Client: A methionine on one of the target's helices lies against several binder side chains at once. The target is an ADF-H domain-containing protein from Chlorarachniophyceae, and the design is a 71-residue minibinder.

Target: MASGIKVDKGAFKTYDEDMKKKHNYKFLLFQLNKKMDKVVIVDQEKGDKKLNPSYDDFIKALCVEGQPRWGVLDYEAKKKDGSILNKLVMFSWCQDTAALRKKMLHGSTNNTVKSKLGIETCFHASSPADIEETVVMEKYGLETKTN

Starting binder: NEEEERREREEFLREAKELGRNVKGFLNRGEYELAIELVIFKYERAETKRLREMYLRSLRAVIVAYLAAQQ

Backbone model:
């Protein structure tokens, strides 16, 4: 644990129970709280599956100017062989121009968040172009839509 | 007393190991300013004189490394 910062217990419970097990969210967003001493969920309503958010909706919600964030996306796509991929994918958003303290704490907390959430894959981005859907598709050899 | 001194020594060793690992990570990626910021962040939160002294020494070492890398 690089910075001593941990994922808030309530945030983890929401992820584990409501997203991972119940599939109530297309995505969840995390960031450091105002005191910068723990990782909390933010803008929780934006990822509600009932809103049917698009990949672009997720990127717009994740890529907030000057605020490092982590995103977890319940990614669904059709593989080239016709089978369906369903995978929780993590994203780490941190602009090079973000405040130095925010960049330091985000960078030293990445592995803590990934490990706590138990997610295999994490894409890193300093601009939205780094995580265009085509980048994700190339990683998995996928189409962006399921049949 | 002996128990309090032992607890401070154990905390100091634990913090020194964790700081070393984190600073090394930043330095290996050439992220000297982030390493400096981490040490300052830890210094601001240090509760003992021993920890504050360690963080000041670490800050000097990182700055020396940064200046050396400028060449």
């Amino acid at each position: 644990m690089a910075s001593g910062i941990k994922v808030d217990k309530g945030a983890f419970k929401t992820y584990d129970e409501d997203m991972k097990k119940k599939h109530n969210y297309k995505f969840l967003l995390f960031q450091l709280n105002k005191k910068m001493d723990k990782v909390v969920i933010v803008d929780q309503e934006k990822g509600d599956k009932k809103l049917n958010p698009s990949y672009d909706d997720f990127i717009k919600a994740l890529c907030v100017e000057g605020q490092p964030r982590w995103g977890v996306l319940d990614y669904e796509a059709k593989k080239k062989d016709g089978s369906i991929l369903n995978k929780l994918v993590m994203f780490s958003w941190c602009q090079d121009t973000a405040a130095l303290r925010k960049k330091m704490l985000h960078g030293s907390t990445n592995n803590t968040v990934k490990s706590k959430l138990g997610i295999e894959t994490c894409f890193h981005a300093s601009s939205p172009a780094d995580i265009e859907e085509t980048v994700v598709m190339e990683k998995y050899g996928l189409e962006t839509k399921t049949n | 007393n002996e128990e309090e001194e032992r607890r401070e020594r154990e905390e100091f060793l634990r913090e020194a190991k964790e700081l070393g690992r984190n600073v090394k990570g930043f330095l290996n990626r050439g992220e000297y300013e982030l390493a400096i910021e981490l040490v300052i962040f830890k210094y601001e939160r240090a509760e003992t004189k021993r920890l504050r002294e360690m963080y000041l020494r670490s800050l000097r070492a990182v700055i020396v490394a940064y200046l050396a890398a400028q060449q």

Consultant: That is the target's M104, touched by binder F26 from the first helix and L34, E37, L38 and F41 from the second. Every structure here is a computed model, and every binding outcome a prediction drawn from it. Each trial is compared with the incumbent, the best design so far.

Client: Take L34→V. On the binder's second helix, L34 rests against target L100, K103 and M104.

Consultant: It scores far above the starting design and becomes the incumbent. Valine keeps all those neighbors. Elsewhere, binder E18 reaches target A2 and binder K42 hydrogen-bonds to its backbone, while binder F26 loses target S108. The shorter side chain may let the helix settle differently.

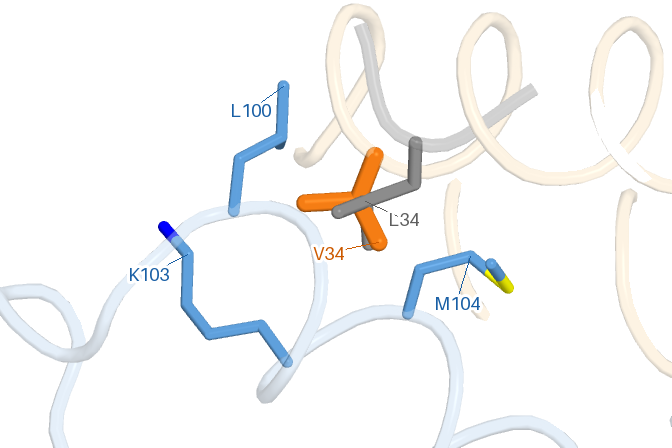
L34→V beside target L100, K103 and M104, with the old side chain gray, the new orange and the target blue. Throughout, dashed lines are the polar contacts of just the one model drawn; only those that persist from model to model count as bonds in the text.

Client: What about L38→Y with F41→Y? Both are on that helix, L38 touching target M104, and F41 touching M104 and L105.

Consultant: The pair is predicted to improve binding and is carried forward. Y38 adds target S108, Y41 keeps the same partners, and binder R21 and F26 pick up target N111 and S108, respectively. Tyrosine plausibly suits a greasy patch with a polar rim, though neither substitution can be credited alone.

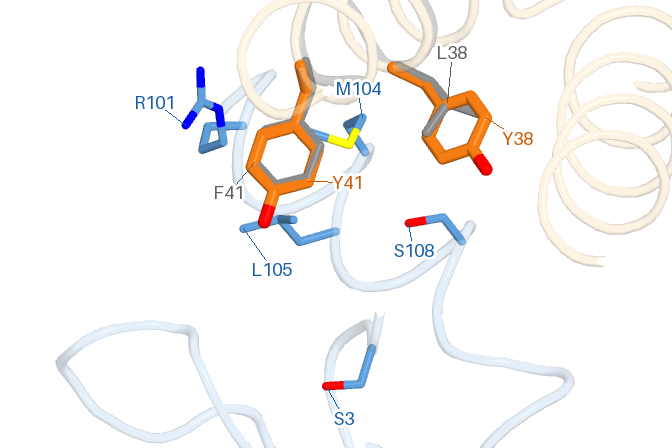
L38→Y and F41→Y with target S3, R101, M104, L105 and S108.

Client: And E15→N with Y38→R? Binder E15, on the first helix, grazes target A2; Y38 covers M104 and S108.

Consultant: The calculation strongly disfavors them, and finds no reliable placement for the binder. I suspect replacing a ring with a charge beside the methionine is costly, but N15 may contribute.

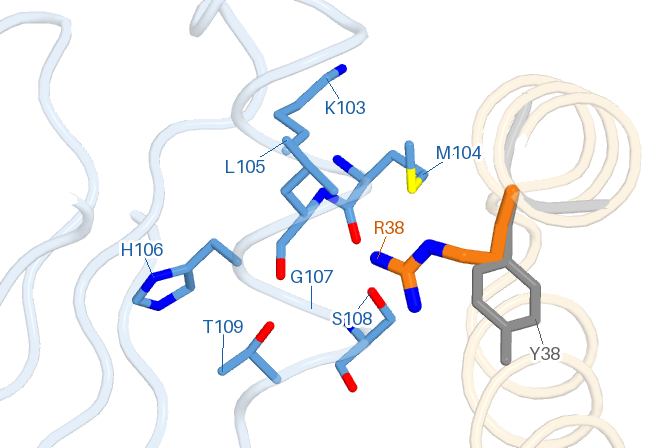
Y38→R superimposed on the incumbent's pose, near target M104, G107 and S108.

Client: How does F26→G fare? This binder ring lies across target M104, G107 and S108.

Consultant: It is predicted to destabilize the complex severely, leaving the binding position uncertain. Target G107 has no side chain, so a ring can nestle close to the helix there. Glycine in the binder presumably leaves that space empty and may loosen its own helix too.

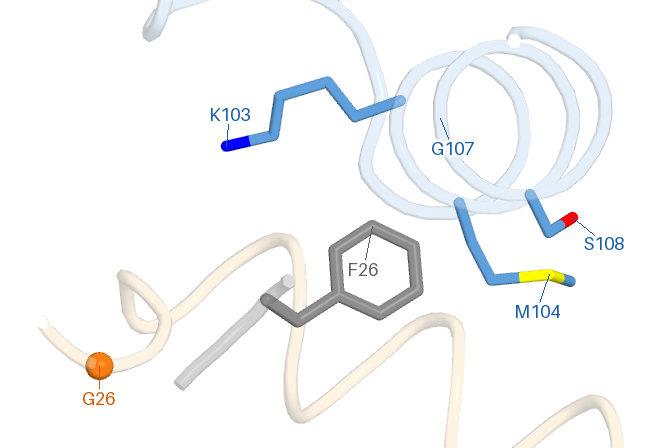
F26→G overlaid on the incumbent's pose, with target K103, M104, G107 and S108.

Client: Consider L19→A and G25→F, both on the binder's first helix. Neither old residue has a consistent target contact.

Consultant: Together they score above the incumbent and replace it. F25 meets H124 on a target strand, while A19 stays out of the interface. Binder E31 gains a salt bridge to target K103, and binder R21 loses its packing with target N111. The added ring contact is an appealing explanation, although alanine's share is unknown.

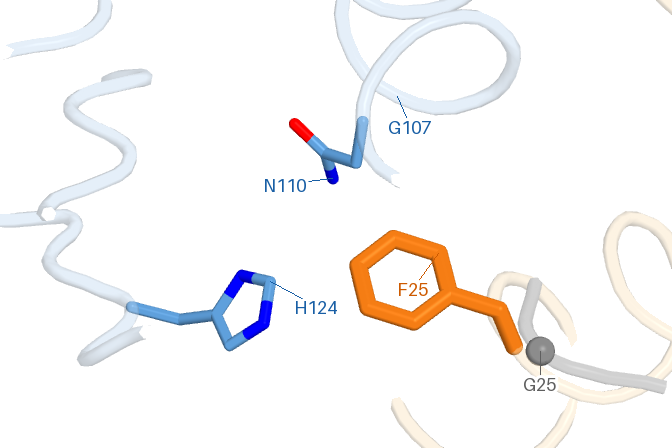
G25→F with target G107, N110 and H124.

Client: What happens with E37→N? On the binder's second helix, E37 leans on target L100 and M104 and forms a salt bridge with R101.

Consultant: This is expected to hurt greatly, and no dependable binding arrangement emerges. Asparagine is shorter and neutral, so it probably sacrifices both the charge pairing and the packing along glutamate's stem. It is also a poorer helix former.

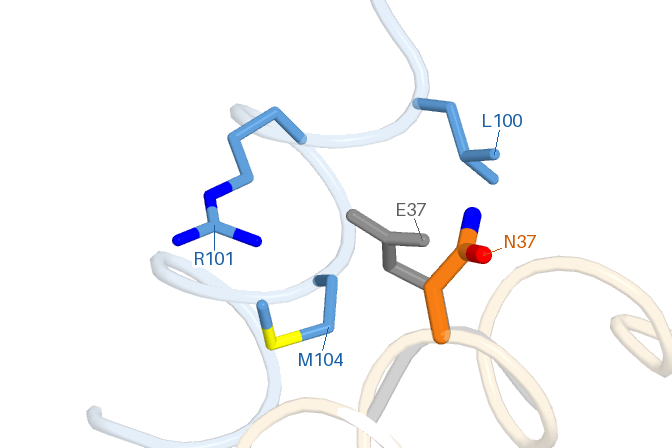
E37→N placed on the incumbent's pose, beside target L100, R101 and M104.

Client: Take E15→A and R21→Q, on the binder's first helix. E15 now has no regular partner, and R21 only brushes target N111.

Consultant: The variant scores about level with the incumbent, which stays. A15 makes no lasting contact, and Q21 brushes N111 as arginine does. Both positions seem peripheral.

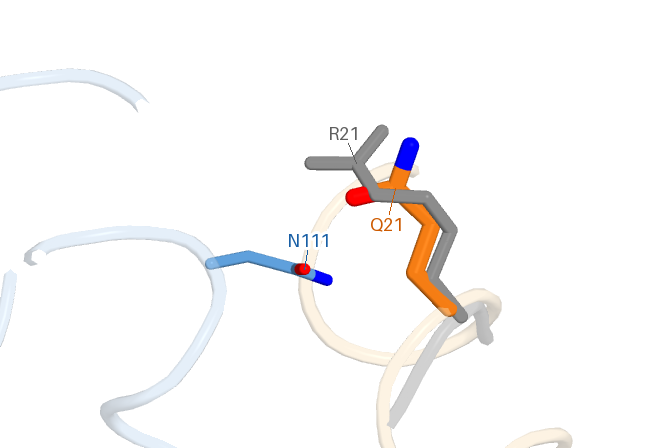
R21→Q beside target N111.

Client: What of Y38→F with Y41→E? Binder Y38 touches target M104 and S108. In this incumbent, Y41 lies against target R101, M104 and L105 and hydrogen-bonds to the backbone of S3.

Consultant: They are predicted to impair binding. F38 keeps its partners. E41 forms a salt bridge with R101 and still touches M104, but loses L105 and S3. The new charge pair probably cannot repay the lost ring, though removing the hydroxyl at 38 could also matter.

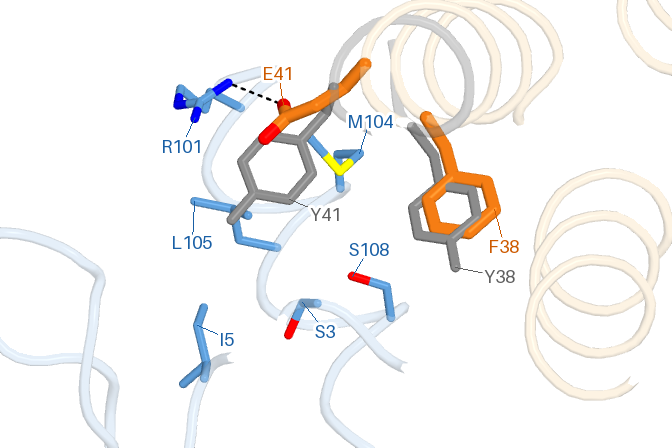
Y38→F and Y41→E with target S3, I5, R101, M104, L105 and S108.

Client: Suppose we combine E31→W and Y41→F. In the binder's loop, E31 pairs with target K103 but sits near the like-charged D96. Y41 has that S3 hydrogen bond and packs with R101, M104 and L105.

Consultant: The calculation has no clear preference, so the incumbent stands. W31 contacts target C94, D96 and K103, hydrogen-bonding to D96. F41 keeps the packing and touches S3 without the hydrogen bond. Unless the effects cancel, the ring at 41 seems to matter more than its hydroxyl.

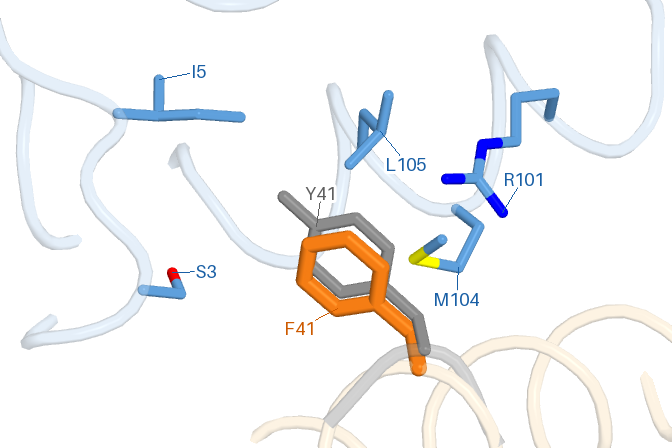
Y41→F with target S3, I5, R101, M104 and L105.

Client: And F26→W with V62→I? Binder F26 covers target M104, G107 and S108; V62, on the third helix, has no consistent target partner.

Consultant: That combination scores far below the incumbent. W26 touches the same residues and I62 stays out of the interface, so the contacts do not explain the drop. Tryptophan may be too bulky for this spot, or isoleucine may disturb the binder's fold.

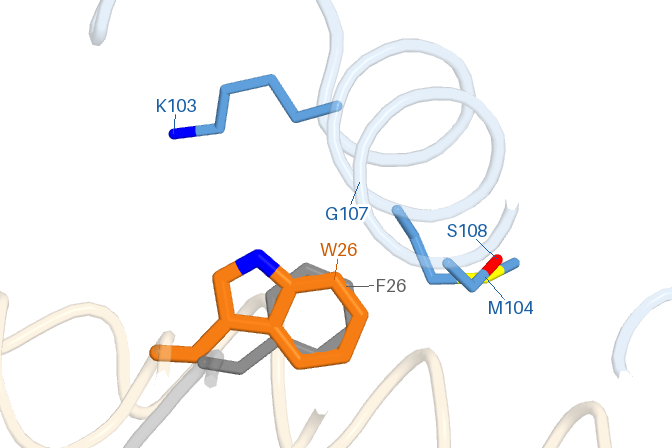
F26→W with target K103, M104, G107 and S108.

Client: How about E18→G and F25→Y, on the binder's first helix? E18 rests on target A2, and F25 on H124.

Consultant: The pair is disfavored by the calculation. Yet Y25 adds target G107 and hydrogen-bonds to N110 and H124, and binder Y38 gains a hydrogen bond to the backbone of target A2. G18 only skims A2. Glycine may weaken the helix, or the hydroxyl may pay too much for shedding water; the trial cannot separate these.

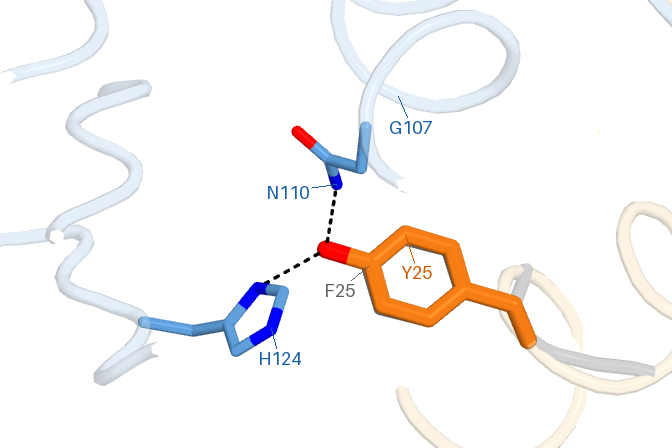
F25→Y with target G107, N110 and H124.

Client: What does F12→Y do? F12, on the binder's first helix, makes no sustained target contact.

Consultant: Predicted binding is essentially unchanged, and the incumbent remains. Y12 also stays clear of the target, so its hydroxyl seems to have nothing there to engage.

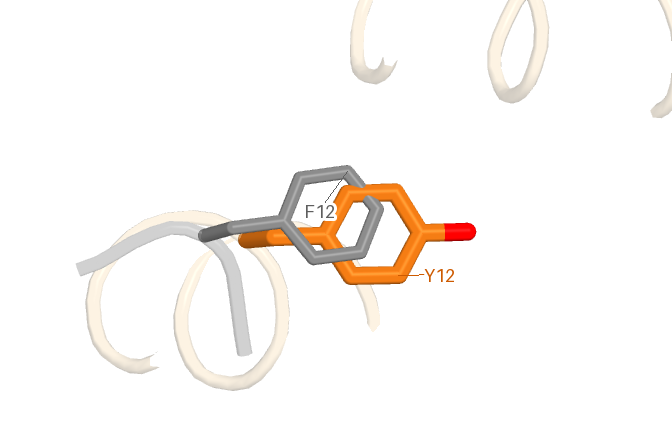
F12→Y, with no target residue near enough to draw.

Client: Consider R29→Y with E31→H. R29, on the binder's first helix, just reaches target H124; E31 sits by target D96 and pairs with K103.

Consultant: These are expected to hurt badly, and the model cannot place the binder with confidence. Since position 31 accepts tryptophan alongside F41, losing its charge seems an incomplete explanation. Either new ring might fit poorly.

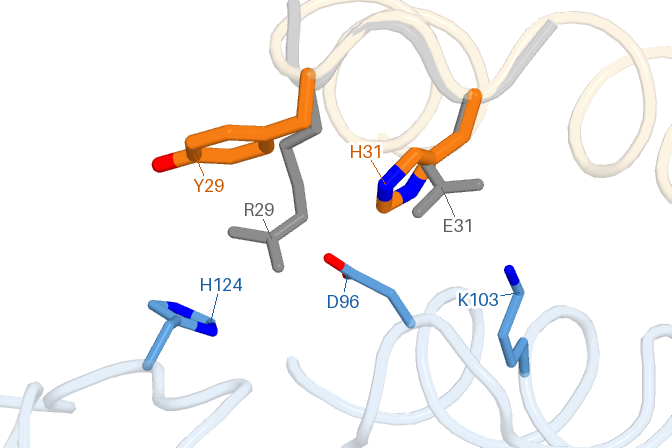
R29→Y and E31→H superimposed on the incumbent's pose, with target D96, K103 and H124.

Client: And F26→K with E31→Y? The old binder residues meet target M104, G107 and S108, and target D96 and K103, respectively.

Consultant: A large loss of complex stability is predicted, with no trustworthy docked arrangement. Lysine would put a charge on a snug packing surface near target K103. That fits the sensitivity of position 26 seen with glycine, although Y31 may share the blame.

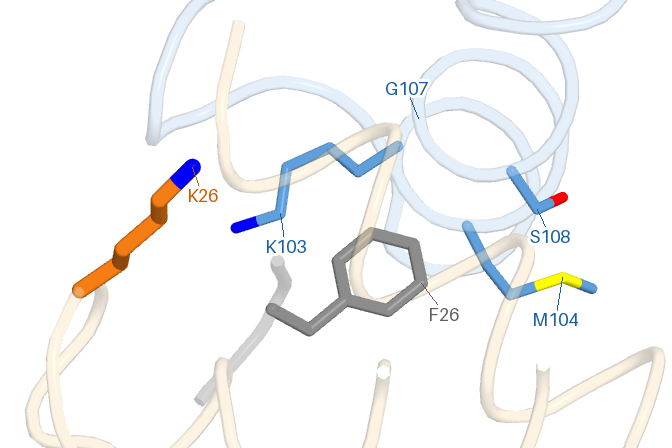
F26→K overlaid on the incumbent's pose, with target K103, M104, G107 and S108.

Client: What about A65→L? A65 is on the binder's third helix, without a regular target contact.

Consultant: It is expected neither to help nor to hurt appreciably, and is not kept. L65 stays outside the interface. Binder E18 gains a hydrogen bond to the backbone of target A2, with no evident benefit.

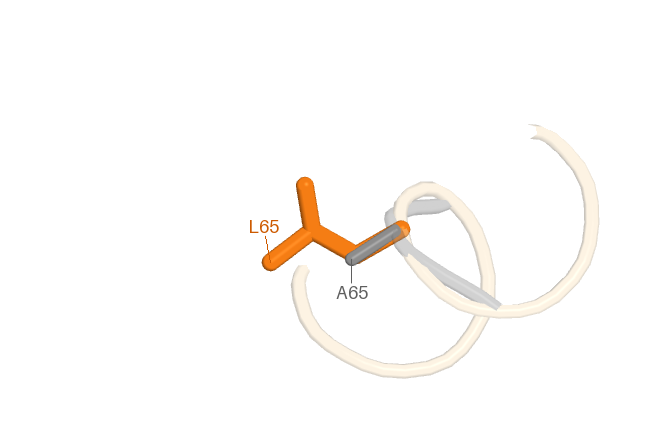
A65→L, with no target residue within drawing range.

Client: And E31→Q alone? Binder E31 has its salt bridge to target K103 and its like-charged neighbor, D96.

Consultant: The two designs score about the same, so the incumbent holds. Q31 loses the salt bridge and only grazes D96. Removing the charge plausibly gives up an attraction and a repulsion that roughly balance.

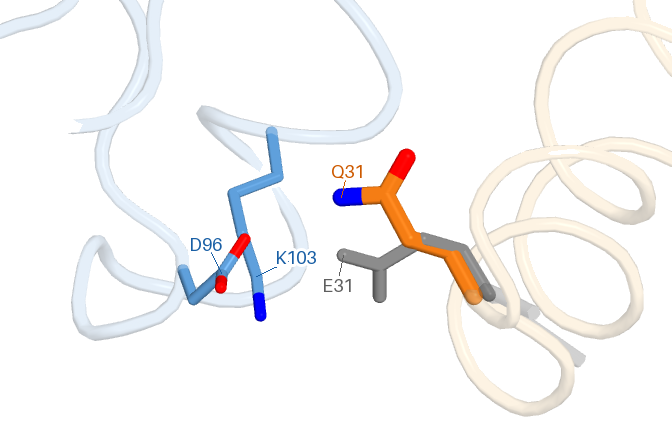
E31→Q with target D96 and K103.

Client: Which design comes out best overall?

Consultant: The one carrying L19→A, G25→F, L34→V, L38→Y and F41→Y. It scores far above the start, and its interface is modeled with confidence.

Final binder: NEEEERREREEFLREAKEAGRNVKFFLNRGEYEVAIEYVIYKYERAETKRLREMYLRSLRAVIVAYLAAQQ

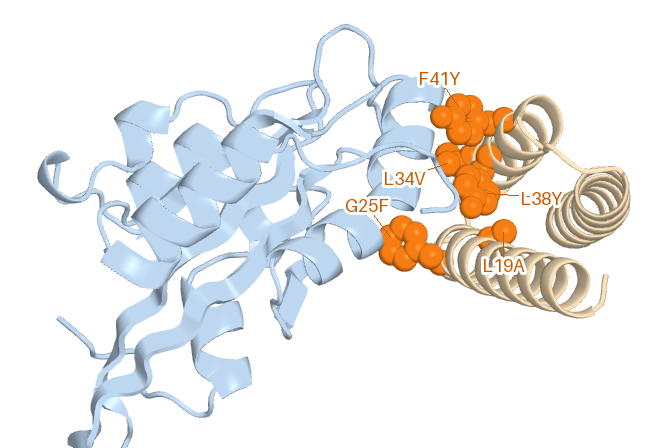
The whole final complex, target pale blue and binder pale orange, with side chains that differ from the start as orange spheres.

Client: So what does this target want from a binder?

Consultant: The predictions favor close packing around target M104. On the binder, that means phenylalanine at 26 over G107 and S108, compact valine at 34 by L100 and K103, and glutamate at 37 paired with R101. They also favor aromatic rings at 38 and 41, with the latter reaching L105, and phenylalanine at 25 against H124, though that evidence comes from paired substitutions. Binder position 31 accepts glutamine, and the substitutions at 12, 21 and 65 come with little change.

Avoid glycine at 26 and asparagine at 37. Be wary of tryptophan or lysine at 26, arginine at 38 and glutamate at 41, each part of a disfavored pair. Extra hydrogen bonds and salt bridges do not reliably improve predicted binding here, so preserve the fit around the methionine first.